# Side-chain swaps in a minibinder against ATP synthase subunit delta

The target is ATP synthase subunit delta from Lactobacillaceae.

Target sequence: MKLDNETIVHRYGKALFELAEEMKIRNKFHSELQEYKKVLQNEPQLKVFMSSNQISPEAKLKIMEILKKDSSKLMTNLLDMLYDYGRITSLEGIIDEFDRLNDEFEKTVRASVITAIELDEERKQKLASSFANVVGAKKVIIDPIVDPGIIGGVILKSESYIYDGSIKTKIARIKRLLLK

Starting binder sequence: SNYSPEQILILLKLPLKIVKQVDDKEEKEIVRDMHLKAKRMAEEVGASPEIRKQMDETIKEFEEEFAQ

All structures and outcomes here are computed predictions, plausible but unconfirmed by measurement.

## Round 1: I30F

Binder Ile30, in helix 2, rests against target Tyr85. The predicted result of I30F is a large loss in binding relative to the starting sequence, which remains the working design. Phe30 keeps Tyr85 and reaches target Arg87, but binder Ile18 and Glu27 lose packing against target Ala15 and Tyr12, respectively. The bulkier ring may shift the binder out of place.

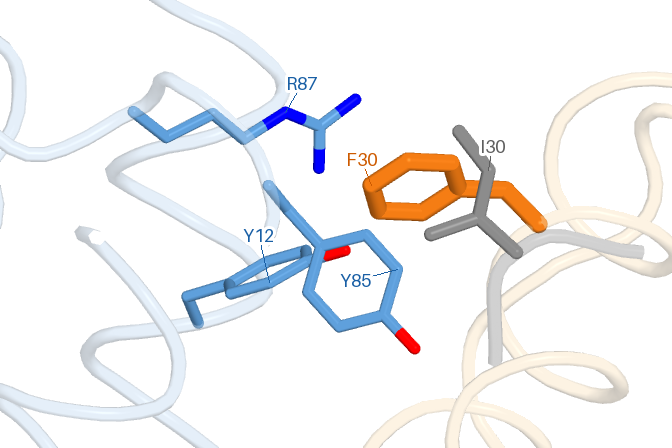
I30F is shown with target Tyr12, Tyr85 and Arg87, with the old side chain gray, the new one orange and target residues blue. Here and below, any dashes link polar atoms that lie close in one sampled model; a bond that most other predictions lack is treated as absent in the text.

## Round 2: S4K

Binder Ser4, in the loop before helix 1, only grazes target Lys73. For predicted binding, S4K is detrimental, and it is dropped. Lys4 finds no stable contact, possibly because the two positive charges repel.

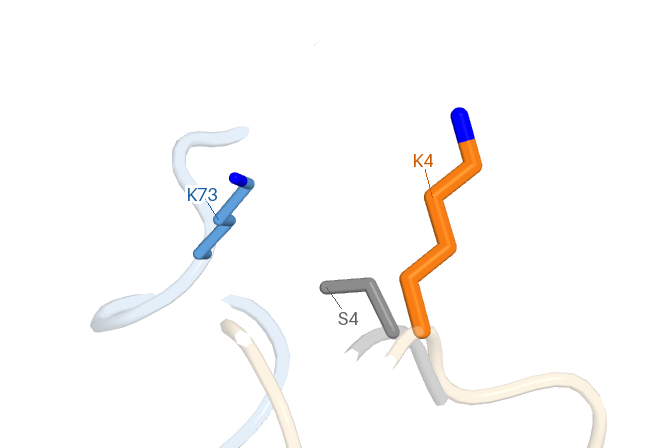
S4K is shown with target Lys73.

## Round 3: K37V

Binder Lys37, in helix 2, hydrogen-bonds to target Tyr85. Introduced into the working design, K37V produces a large loss in predicted binding and is discarded. The variant cannot be placed reliably on the target, so its contacts are unknown. Valine's inability to form the side-chain hydrogen bond is one possible cause.

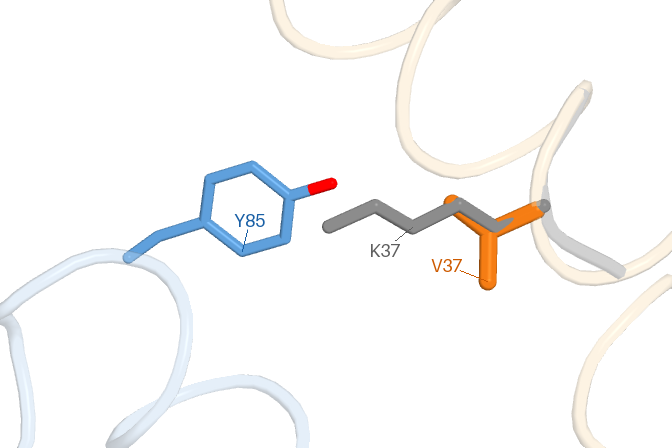
K37V is overlaid on the earlier design's pose, beside target Tyr85.

## Round 4: S1N+Q21K+V22T

Binder Gln21, in helix 1, makes a backbone hydrogen bond with target Arg11 and touches target Lys14, while binder loop residues Ser1 and Val22 have no lasting contacts. The S1N+Q21K+V22T variant is expected to be far less able to bind and is not kept. No dependable bound arrangement emerges, so contacts cannot explain the loss or assign it to one swap.

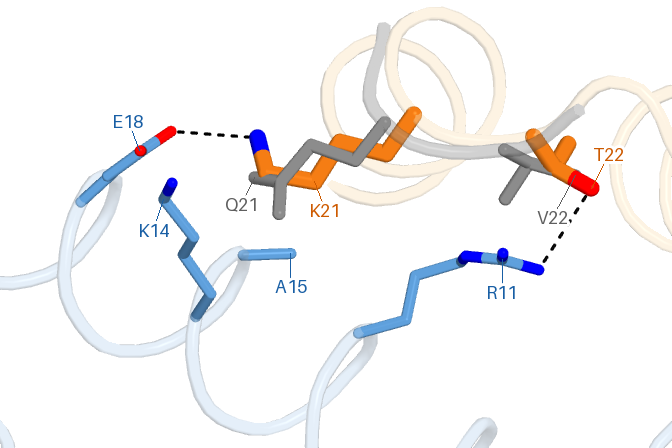
Q21K+V22T is shown with target Arg11, Lys14, Ala15 and Glu18.

## Round 5: S4D

S4D places an acid at binder Ser4, which lightly brushes target Lys73. The computed result is a gain in binding, and the variant becomes the working design. Asp4 forms a salt bridge with Lys73, as does binder Glu6. Binder Gln7 adds a hydrogen bond to target Asn77, and binder Ile18 reaches target Met81. Charge complementarity would explain both this gain and the loss with lysine.

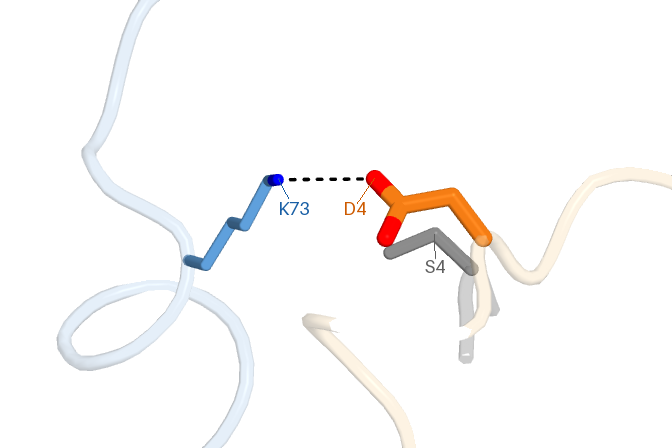
S4D is shown with target Lys73.

## Round 6: V22T

Binder Val22, in the loop between helices 1 and 2, now lies against target Arg11. As far as predicted binding goes, V22T is roughly neutral, and valine stays. Thr22 keeps the contact, probably because it has a similar branched shape.

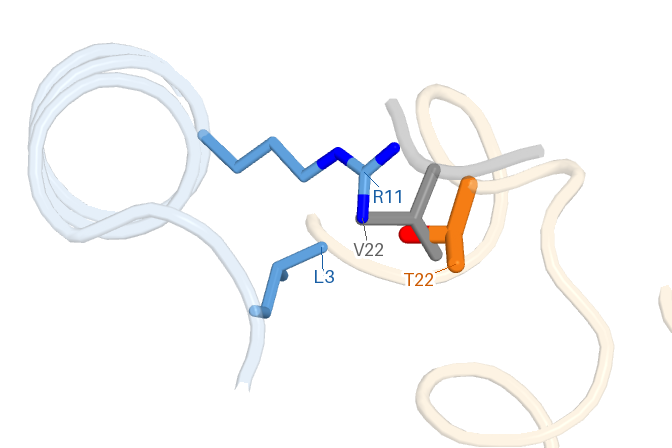
V22T is shown with target Leu3 and Arg11.

## Round 7: L11T+D24L+M34L

Binder Leu11 (helix 1) touches target Asn77, and binder Asp24 (loop) touches target Leu3. Binder Met34 (helix 2) nestles among target Tyr12, Met81 and Tyr85. Together, the swaps produce a large loss in modelled binding and are dropped. Thr11 hydrogen-bonds to Asn77 and Leu24 retains Leu3, but Leu34 loses Tyr12 and a backbone hydrogen bond with Tyr85. Binder Gln7 also loses its bonds to Asn77. Branched leucine may fit less well than flexible methionine, though no swap is isolated.

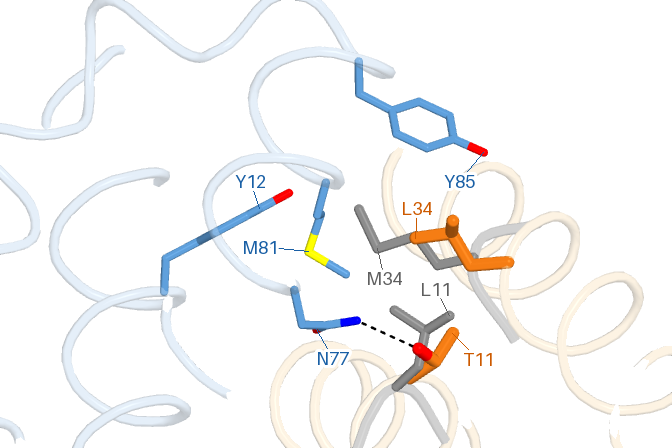
L11T+M34L is shown with target Tyr12, Asn77, Met81 and Tyr85.

## Round 8: Q7W+K17N+M34F

In helix 1, binder Gln7 touches target Lys73 and hydrogen-bonds to Asn77, while binder Lys17 lies across target Ala15 and Leu19 and pairs with Glu22. Binder Met34 contacts target Tyr12, Met81 and Tyr85. The triple swap is predicted to leave the binder much less able to bind and is set aside. Trp7 still engages both partners, but Asn17 gives up the salt bridge and Phe34 loses Tyr12. Either loss could contribute.

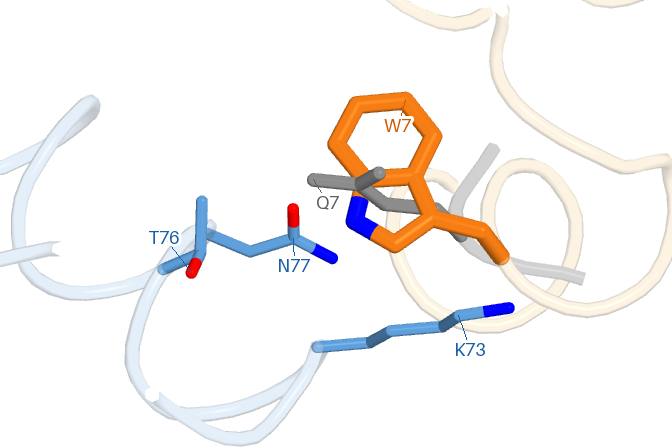
Q7W is shown with target Lys73, Thr76 and Asn77.

## Round 9: E6G+K17R+M34Q

Binder Glu6 and Lys17, both in helix 1, form salt bridges with target Lys73 and Glu22, respectively, and binder Met34 meets target Tyr12, Met81 and Tyr85. The computed result is a large loss in binding, so the working design stands. Arg17 pairs with target Glu18 and Glu22, but Gly6 loses contact and Gln34 retains only Met81. Glycine may destabilize the helix, and polar glutamine may suit the largely hydrophobic patch poorly.

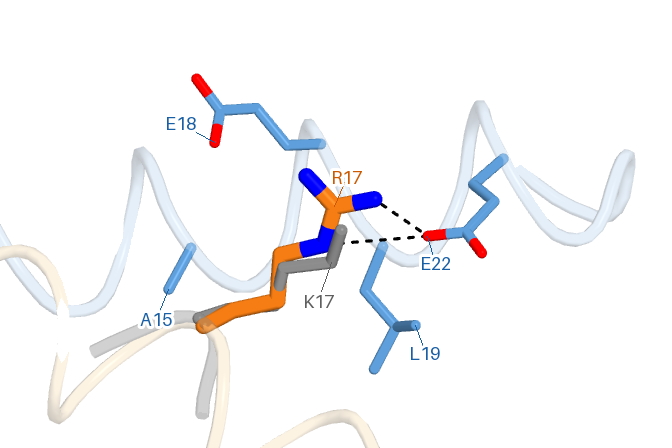
K17R is shown with target Ala15, Glu18, Leu19 and Glu22.

## Round 10: L11N

Binder Leu11 presses a nonpolar side chain against target Asn77. For predicted binding, L11N is beneficial, and it joins the working design. Asn11 preserves the packing and adds a hydrogen bond, suggesting that an amide better matches this polar neighbor. Nearby, binder Gln7 trades its bonds with Asn77 for one with the backbone of target Lys73, and binder Glu6 loses its salt bridge.

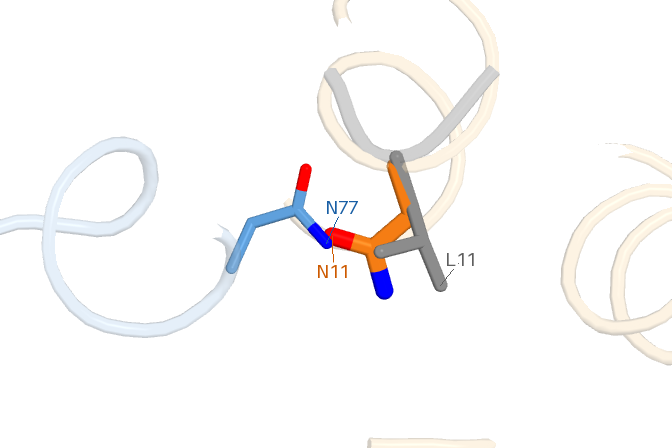
L11N is shown with target Asn77.

## Round 11: E6A

Binder Glu6 now simply leans on target Lys73. E6A produces essentially no net change in predicted binding and is not adopted. Ala6 makes the same contact, so the charge appears dispensable in this background.

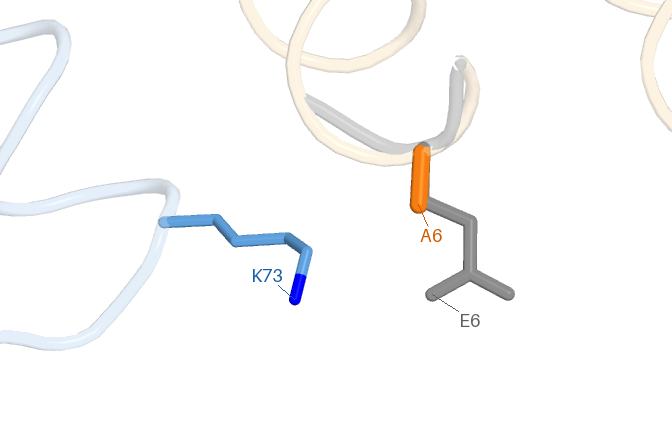
E6A is shown with target Lys73.

## Round 12: N11Q+Q21R+E27Q

Binder Asn11 hydrogen-bonds to target Asn77, and binder Gln21 contacts target Arg11, Lys14 and Glu18. Binder Glu27, in helix 2, touches target Leu3, hydrogen-bonds to Tyr12 and pairs with Arg87. The variant is expected to be far less able to bind and is discarded. Gln11 scarcely reaches Asn77. Arg21 gains a salt bridge with Glu18 but approaches the like-charged Lys14. Gln27 loses the Tyr12 bond and holds Arg87 by a hydrogen bond instead of a salt bridge. Any of these changes could be responsible.

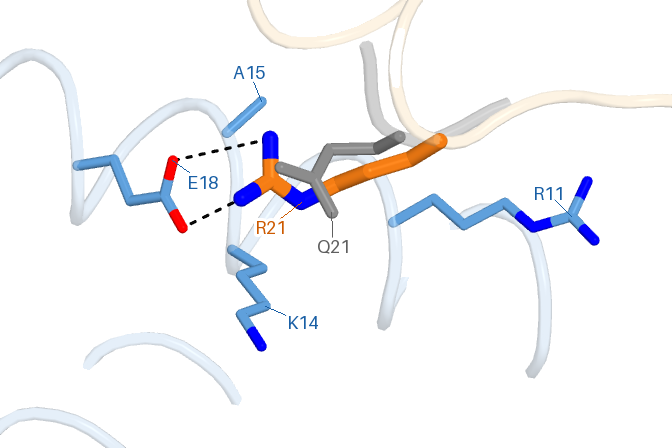
Q21R is shown with target Arg11, Lys14, Ala15 and Glu18.

## Round 13: P15I+Q21K+V22T

Binder Pro15, within helix 1, sits against target Met81. Binder Gln21 contacts target Arg11, Lys14 and Glu18, and binder Val22 skims Arg11. The predicted result is a gain in binding, and all three swaps enter the working design. Lys21 forms a salt bridge with Glu18, Thr22 settles against Arg11, and Ile15 hardly meets Met81. Binder Gln7 regains its bonds to target Asn77, while binder Asn11 loses its own.

Replacing proline may regularize the helix, but P15I is not tested alone. Q21K+V22T also appears in round 4, so the accompanying sequence seems to matter.

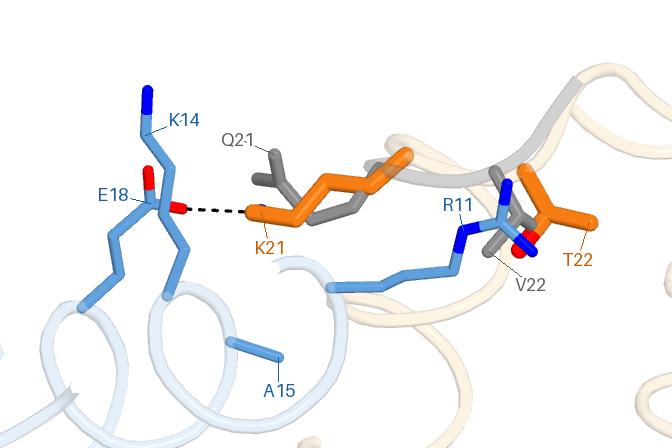
Q21K+V22T is shown with target Arg11, Lys14, Ala15 and Glu18.

## Round 14: K21Q

K21Q reverts binder Lys21, which pairs with target Glu18 and contacts Arg11, Lys14 and Ala15. For modelled binding, the swap is about neutral, and lysine stays. Gln21 retains only Arg11 and Lys14, so the Glu18 salt bridge probably does not explain the preceding gain.

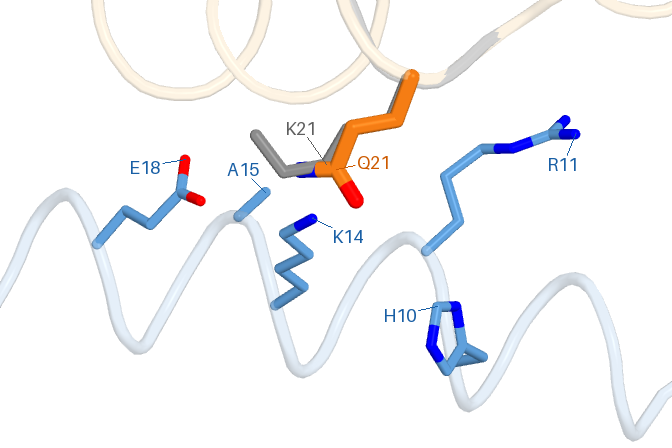
K21Q is shown with target His10, Arg11, Lys14, Ala15 and Glu18.

## Round 15: N11S+I15L+E27D

Binder Asn11 touches target Asn77, binder Ile15 grazes target Met81, and binder Glu27 contacts target Leu3 and pairs with Arg87. These swaps produce a large loss in predicted binding and are rejected. The variant's placement is too uncertain to reveal contacts. The shorter Ser11 and Asp27 might fail to reach their partners.

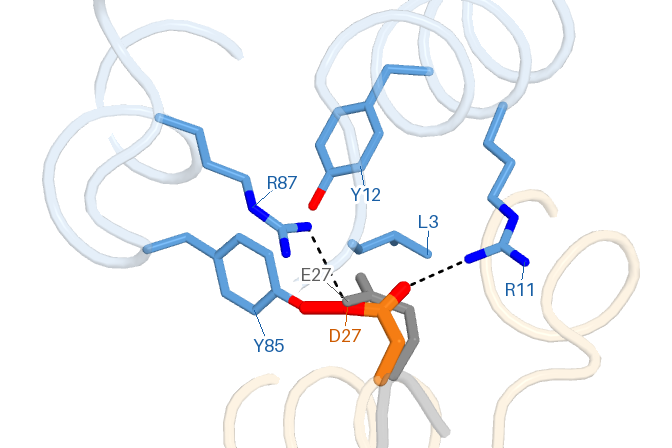
E27D is shown with target Leu3, Arg11, Tyr12, Tyr85 and Arg87.

## Round 16: Q7T

Binder Gln7 lies against target Lys73 and has side-chain and backbone hydrogen bonds with target Asn77. Q7T is expected to leave the binder about as able to bind, and the working design is unchanged. Thr7 keeps the packing and the backbone bond, while binder Tyr3 gains a hydrogen bond to target Asp80. The lost side-chain bond may be dispensable or offset by this new one.

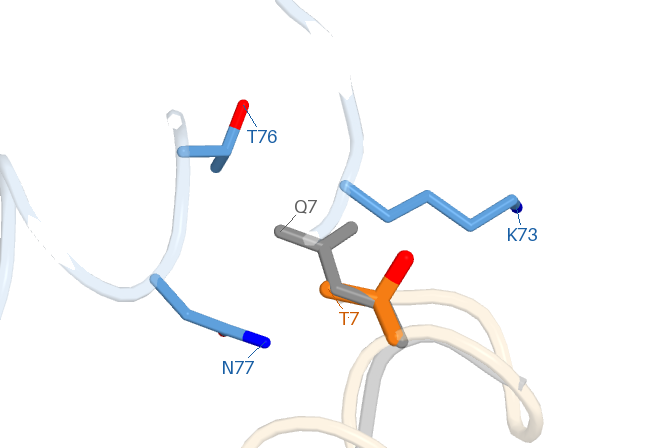
Q7T is shown with target Lys73, Thr76 and Asn77.

## Final design and target preferences

The best design carries S4D+L11N+P15I+Q21K+V22T and is predicted to bind far better than the starting binder.

Final sequence: SNYDPEQILINLKLILKIVKKTDDKEEKEIVRDMHLKAKRMAEEVGASPEIRKQMDETIKEFEEEFAQ

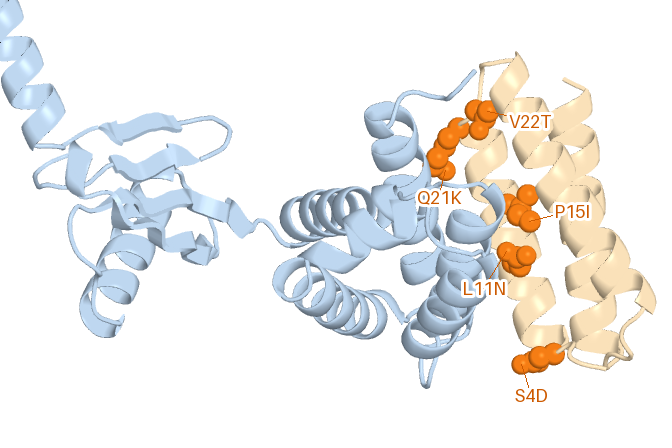
The final complex is shown with the target pale blue, the binder pale orange and side chains that differ from the start as orange spheres.

The predictions favor a hydrophobic center with polar edges. Binder Ile10, Leu14 and Ile18, never varied, cover a target surface that includes Tyr12, Leu16, Leu19, Leu74 and Met81. In helix 2, they favor Ile30, flexible Met34 and hydrogen-bonding Lys37 around target Tyr85, with Glu27 opposite target Arg87.

At the edges, the favored binder has an acid at position 4 facing target Lys73, asparagine at 11 facing target Asn77, and a positive charge at 17 facing target Glu22. Ile15 is favored as part of a group, while positions 6, 7, 21 and 22 tolerate the single swaps tried.

The predictions disfavor lysine at binder position 4, phenylalanine at 30 and valine at 37. They also caution against replacing binder Lys17, Glu27 or Met34, although that evidence comes only from combined swaps.